# Substitutions in a minibinder against a bacterial ABM domain-containing protein

The target was a bacterial ABM domain-containing protein.

Target sequence: MAIVVKYDVQGMDASRYDEIIRQLAAIGQGEPDGRMYHICYGDSERLQVIDVFEDYDRLNAFGQQLLPILQRLGIEVQPEAIEVYNIIEGRAD

Starting minibinder: MTRLEELQAKLEELRAAVQAFIDADDDGSEAVRRERSRQMFPLGVSLNNAGVVVMRLEEEEGIDADAREAEIERLRAAMVAKYPSQ

Predicted starting complex, target first:
């Protein structure tokens, strides 16, 4: 069962977001197994994120890699994990 | 009680909750494993967030927070290890 994770992050600007992404990539987690989508949206001074994972096991494995990075950077996050009912892929040619 | 002492107490409550998660008996059922897997990320996040706030204040007061950071990492890893993916 796929999981949507909506992250509410206070004060996430592009510099902090890019640093998290760089650190994830540095440990081989730039394209983590089982994360189907990563969407970062909003103003560059107030970015928000939605992830979609294949299941809770994949979410938990990624969380083990993500949370130490957030802790070191002093970033608090308020995620909401919601079970997916359906995903319909669009066509964008 | 100081603000730091209050937040340290809340962090200890979360540490105890994580330890209880790690120590909990498990009948091996699919339902129990599924519920535990669902709880793991929110619990890990709660521990992380409380740790961030406490460590920030400790560092501001000149208290070394390295041991706390390491303990939080150890607890989170132990949660994941209890219910490993496939």
């Amino acid at each position: 069962m796929a999981i949507v994770v909506k992250y509410d992050v206070q004060g996430m600007d592009a510099s902090r977001y890019d640093e998290i992404i760089r650190q994830l990539a540095a440990i081989g987690q730039g394209e983590p197994d089982g994360r189907m989508y990563h969407i970062c949206y909003g103003d560059s001074e107030r970015l928000q994120v939605i992830d979609v994972f294949e299941d809770y096991d994949r979410l938990n494995a990624f969380g083990q890699q993500l949370l130490p990075i957030l802790q070191r950077l002093g970033i608090e996050v308020q995620p909401e994990a919601i079970e997916v009912y359906n995903i319909i892929e669009g066509r964008a040619d | 009680m100081t603000r730091l002492e209050e937040l340290q107490a809340k962090l200890e409550e979360l540490r105890a909750a994580v330890q209880a998660f790690i120590d909990a008996d498990d009948d091996g059922s699919e339902a129990v494993r599924r519920e535990r897997s669902r709880q793991m990320f929110p619990l890990g996040v709660s521990l992380n967030n409380a740790g961030v706030v406490v460590m920030r204040l400790e560092e501001e007061e000149g208290i070394d927070a390295d041991a706390r950071e390491a303990e939080i990492e150890r607890l989170r890893a132990a949660m994941v290890a209890k219910y490993p993916s496939q």

All structures and outcomes described here were computed, and none was measured in an experiment.

## R76K

R76K, in the binder's third helix, was predicted to impair binding severely. Arg76 had rested against the target's Leu67 and Pro68. Lysine kept Leu67 and hydrogen-bonded to Gln71 but left Pro68, while binder Glu73 lost its bond to Gln64. Preserving the charge was apparently not enough.

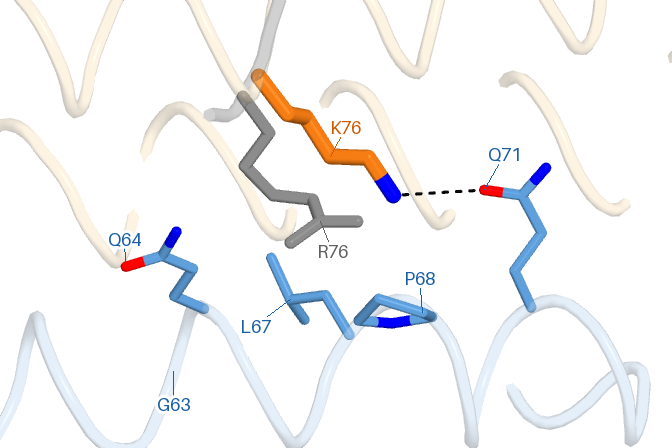
R76K near target Leu67, Pro68 and Gln71, with the old side chain gray, the new one orange and target residues blue. These views use one predicted model apiece and draw its polar contacts as dashes; the description keeps to bonds found in a majority of the models.

## R38H and R56Q

Together, R38H and R56Q in the second helix left computed binding essentially unchanged, and neither was kept. Histidine lay against the target's Tyr56 as arginine had. Gln56 gave up a hydrogen bond to the backbone of target Gly74, which suggested that this bond was dispensable.

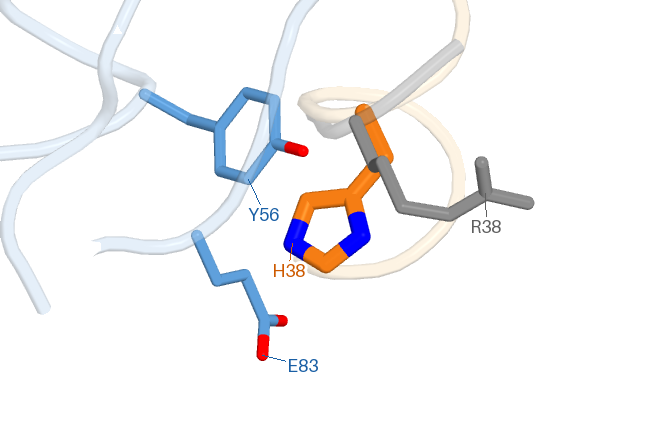
R38H beside target Tyr56 and Glu83.

## N49K

With N49K, the model made binding far less likely. Asn49, in the second helix, had touched the target's Glu76 and hydrogen-bonded to the Val77 backbone. The lysine variant could not be placed reliably, perhaps because a long amine cannot stand in for a short amide there.

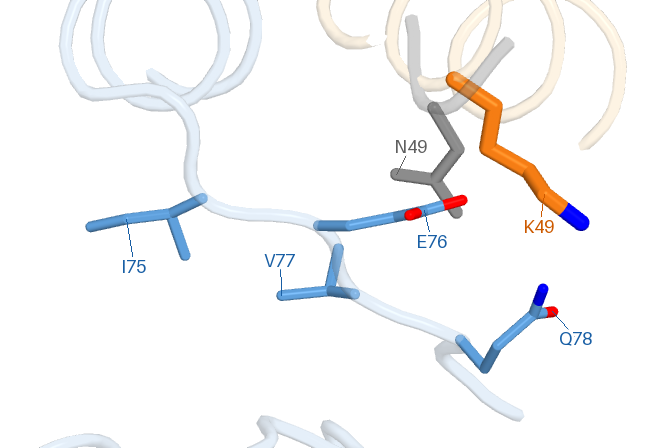
N49K near target Glu76 and Val77.

## S37F, V45Y, N49R and I72V

The variant combining S37F, V45Y, N49R and I72V came out far behind in the prediction, with no dependable bound structure. Bulkier residues had replaced Ser37, a backbone hydrogen-bond partner of target Asn60, as well as Asn49 and Val45, which had sat against target Leu67 and Pro79. Crowding was plausible, but no single substitution could be blamed.

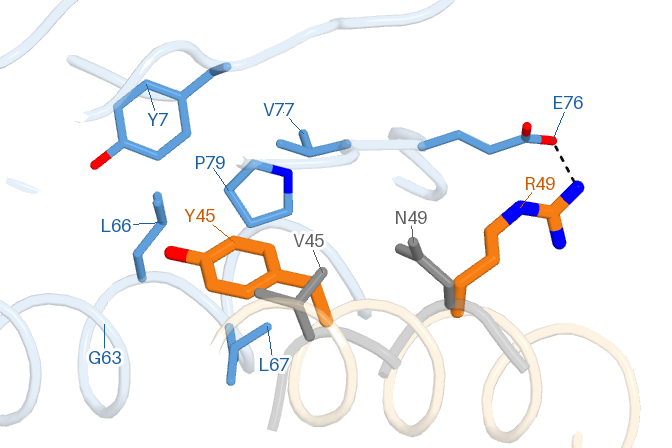
V45Y and N49R among target Leu67, Glu76, Val77 and Pro79.

## N49H and A77Q

Computed binding fell sharply with N49H and A77Q. Histidine only grazed the target's Glu76 and made no bond to Val77, and binder Val52 lost contact with Gly74 and Glu76. Binder position 77 merely brushed Gln64 before and after, so position 49 was the likelier cause.

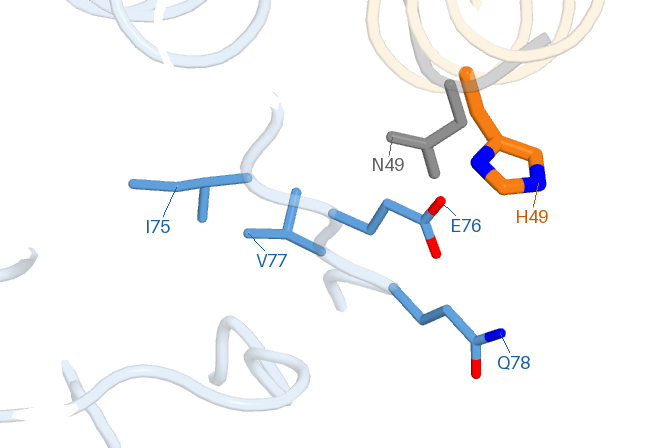
N49H beside target Glu76 and Val77.

## M55Q

M55Q was predicted to improve binding, and this variant became the incumbent. Late in the second helix, methionine had simply leaned on the target's Gln71, whereas the glutamine amide hydrogen-bonded to its backbone. Binder Asn48 also gained a bond to the Leu67 backbone. These additions may have outweighed the loss of binder Glu73's contacts with Gln64 and Pro68.

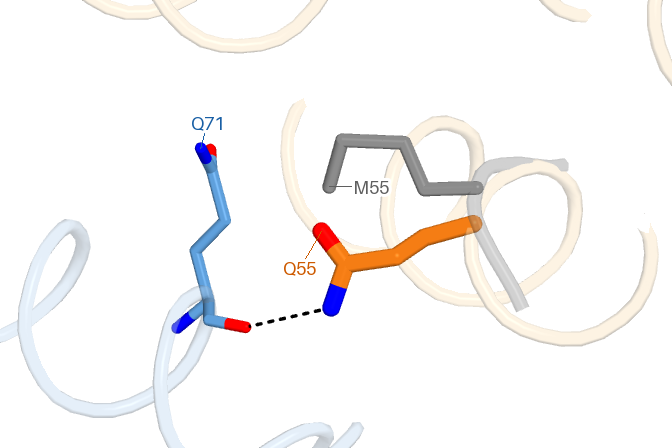
M55Q next to target Gln71.

## S37D and N49D

S37D with N49D was expected to reduce affinity greatly. Asp37 lay against the target's Tyr56 and lacked serine's bond to Asn60. Asp49 bonded to the backbone of both Val77 and Gln78, but put a negative charge beside Glu76. Repulsion may have offset the extra bond, although the two substitutions were not separated.

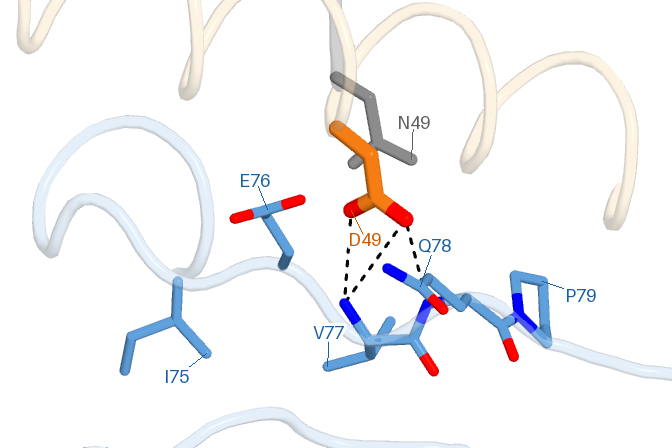
N49D alongside target Glu76, Val77 and Gln78.

## R56K

R56K came out level with the incumbent in the prediction and was not adopted. Lysine preserved the salt bridge that arginine now made with the target's Glu76, but dropped the bond to the Gly74 backbone. Once more, that bond seemed to matter little.

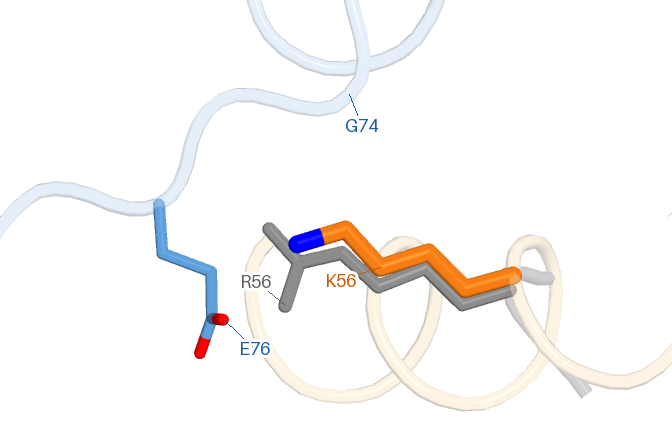
R56K near target Gly74 and Glu76.

## E73P and R76A

Computed binding went down with E73P and R76A. Proline settled against the target's Pro68, but alanine was too short to keep arginine's contacts with Leu67, Pro68 and Gln71. The decline was milder than with the earlier R76K, though the changed background and the added proline prevented a direct comparison.

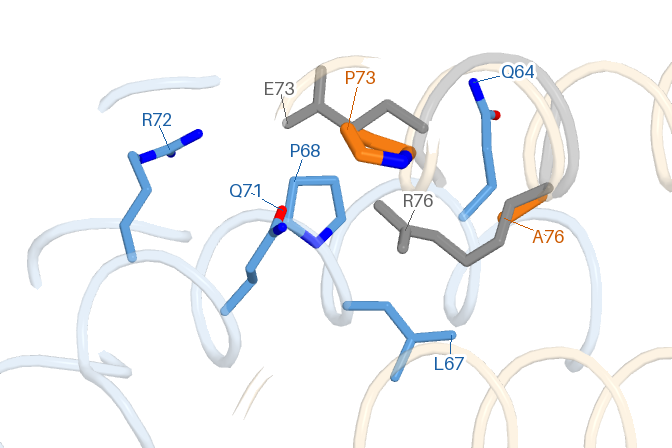
R76A and E73P facing target Leu67, Pro68 and Gln71.

## R38D, M40Q, E69R and R76K

A variant carrying R38D, M40Q, E69R and R76K was much less likely to bind, by the model, and its placement on the target was uncertain. It altered the binder residues lying against Tyr56 and Asn60 and repeated R76K, already unfavorable alone. The share of each substitution remained unknown.

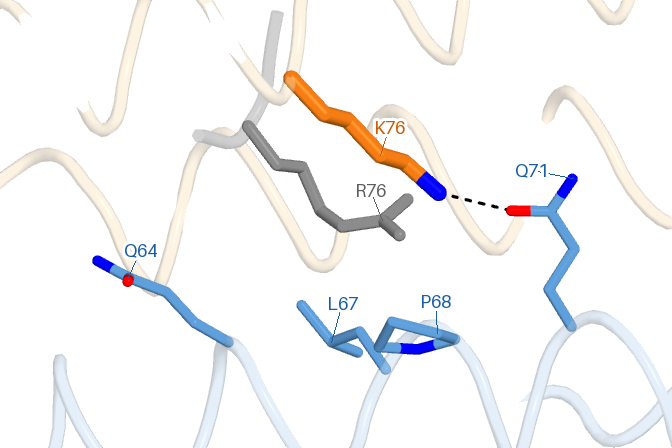
R76K near target Gln64, Leu67, Pro68 and Gln71.

## R38L

R38L alone put the design far behind the incumbent in the prediction. Leucine still met the target's Tyr56 and added Ala81, while binder Phe41 lost its backbone hydrogen bond to Asn60. Since histidine had been tolerated, Tyr56 may prefer a flat, polar neighbor to a branched aliphatic one.

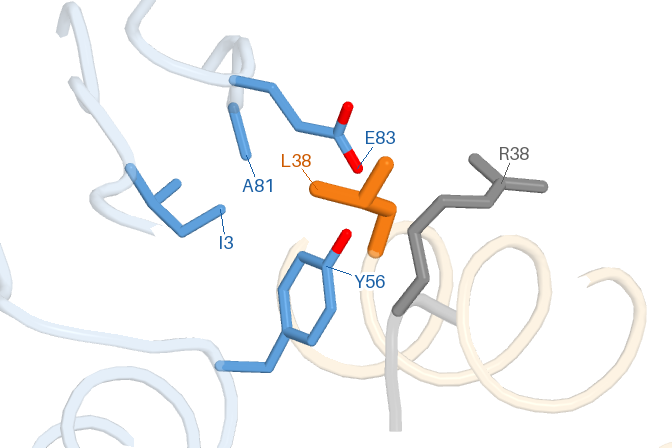
R38L beside target Tyr56 and Ala81.

## N48M and P84N

The pair N48M and P84N was expected to enhance affinity, and both were carried forward. Met48 exchanged asparagine's backbone bond for packing across the target's Leu67, Leu70 and Gln71, a largely nonpolar surface suited to a flexible hydrophobic chain. Asn84 scarcely reached Gln64, but its neighbor Tyr83 gained hydrogen bonds to the target's Asp57 and Asn60. Either substitution could have contributed.

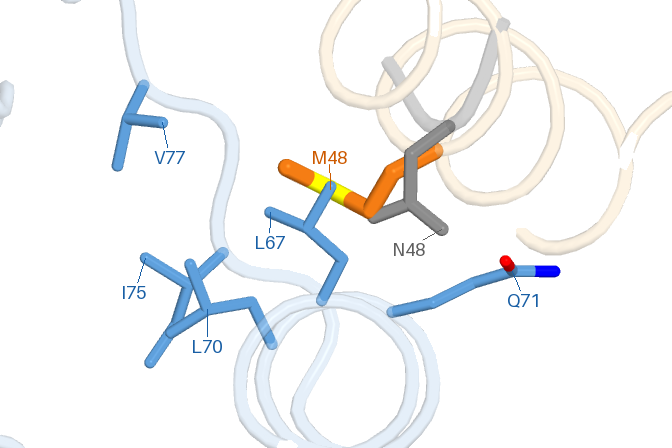
N48M against target Leu67, Leu70 and Gln71.

## G44A

G44A made no appreciable difference to computed binding, so the incumbent stood. Like glycine, alanine only skimmed the target's Leu67, and binder Phe41 regained its backbone bond to Asn60. There appeared to be room for a methyl group.

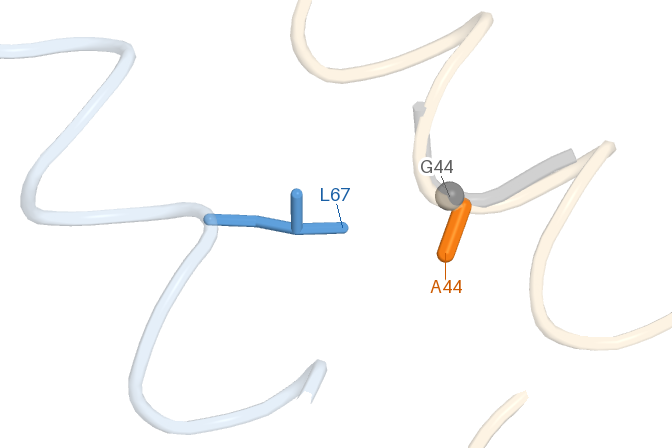
G44A opposite target Leu67.

## E12R, I22V, M40F and G44A

With E12R, I22V, M40F and G44A, the design came out ahead in the prediction and became the incumbent. Positions 12 and 22, in the first helix, made no lasting contact with the target, and G44A alone had been neutral. Phe40 covered the target's Asn60 and Gln64 as methionine had, and binder Ser37 gained a hydrogen bond to Asp57. A flat ring may have fitted those amides better, but its effect was not isolated.

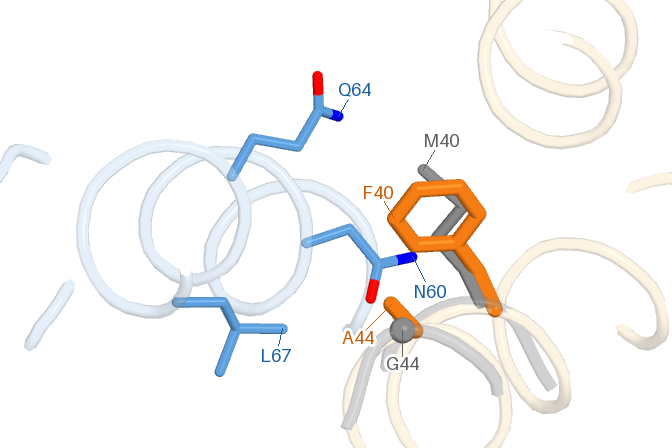
M40F and G44A facing target Asn60, Gln64 and Leu67.

## M48V

M48V was predicted to impair binding. Valine still touched the target's Leu67 and Gln71 but no longer reached Leu70, and binder Val52 lost its contact with Gln71. Length, as well as hydrophobicity, therefore seemed to count at position 48.

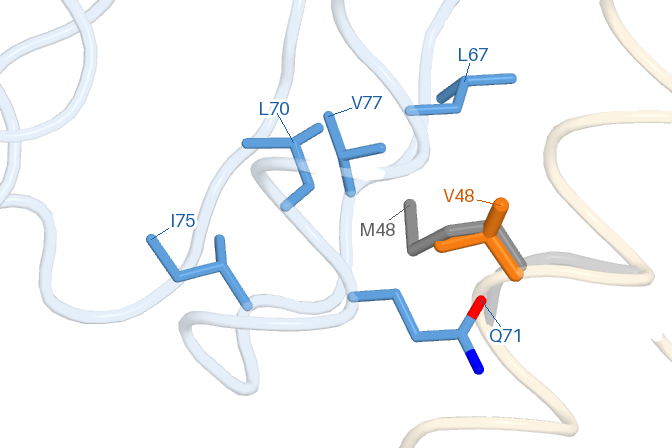
M48V near target Leu67, Leu70 and Gln71.

## F41Q and A44F

Computed binding dropped steeply with F41Q and A44F, and no trustworthy complex emerged. Phe41 had nestled among the target's Tyr7, Leu59, Gly63, Leu67 and Pro79, a hydrophobic site that glutamine would probably fill poorly. A ring at position 44 may also have crowded Leu67, and the two effects could not be distinguished.

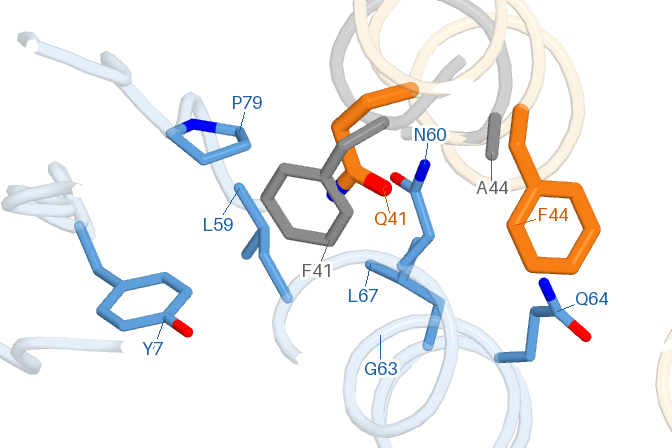
F41Q and A44F among target Tyr7, Leu59, Gly63, Leu67 and Pro79.

## F40D

By the model, F40D made binding much less likely. Aspartate retained the target's Asn60 but lost Gln64, and binder Phe41 lost contact with Tyr7. A short, charged side chain presumably could not cover the surface that methionine and phenylalanine had both spanned.

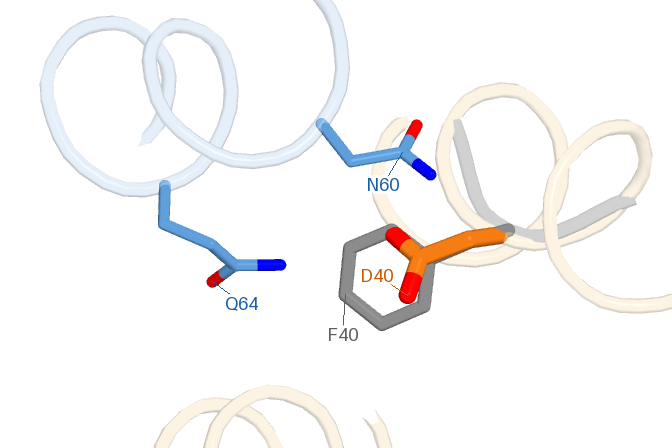
F40D beside target Asn60 and Gln64.

## A44K

A44K was expected to reduce affinity substantially. Lysine made fuller contact with the target's Leu67, but binder Ser37 lost its bonds to Asp57 and Asn60, and Phe40 left Gln64. The long, charged chain probably pushed the second helix out of place where glycine and alanine had fitted.

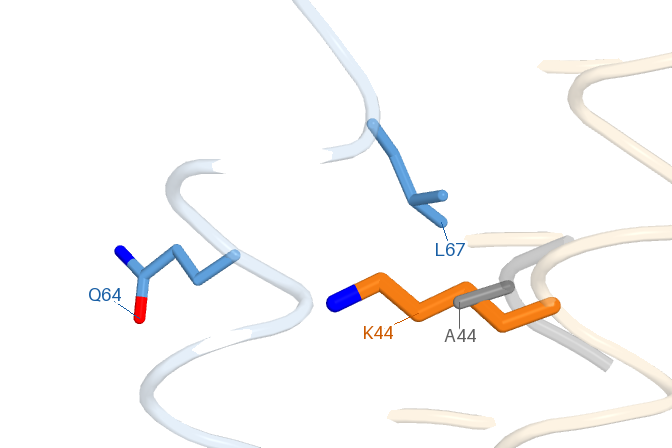
A44K near target Gln64 and Leu67.

## The resulting design

The best design carried E12R, I22V, M40F, G44A, N48M, M55Q and P84N. It came out far ahead of the starting design in the prediction, with a confidently modelled interface.

Final sequence: MTRLEELQAKLRELRAAVQAFVDADDDGSEAVRRERSRQFFPLAVSLMNAGVVVQRLEEEEGIDADAREAEIERLRAAMVAKYNSQ

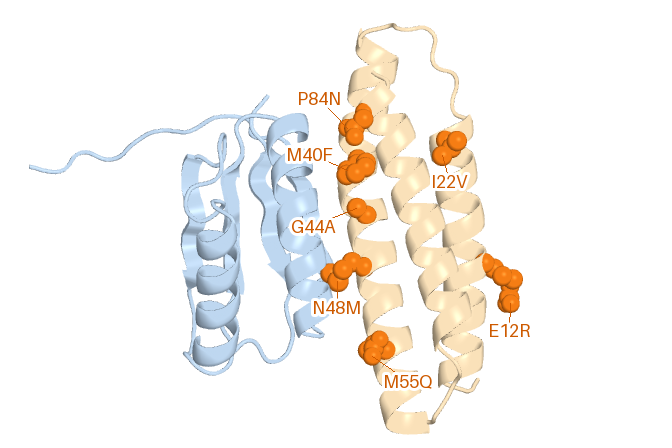
The final complex, with the target pale blue, the binder pale orange and side chains that differ from the start as orange spheres.

## What the predictions favored

The binder's second helix carried most of the interface. The predictions favored a hydrophobic center, with Phe41 among the target's Tyr7, Leu59, Gly63, Leu67 and Pro79, Val45 against Leu67 and Pro79, and a long nonpolar residue at 48 reaching Leu70. Position 40 suited a large, uncharged side chain over Asn60 and Gln64, and position 44 suited glycine or alanine.

Around this center, the model favored specific polar residues. These were Asn49 at the target's Val77 backbone, Ser37 beside Asp57 and Asn60, and arginine or histidine at 38 against Tyr56. Glutamine was preferred to methionine at 55, although its bond to Gln71 was not evident in the final interface, and position 56 was tolerant. In the third helix, Tyr83 bonded to Asp57 and Asn60, and arginine was best retained at 76.

The predictions argued against bulk at 44, aspartate at 40, leucine at 38, valine at 48 and lysine at 76. Every variant that replaced Asn49 fell far behind in computed binding, although only lysine was tested there alone.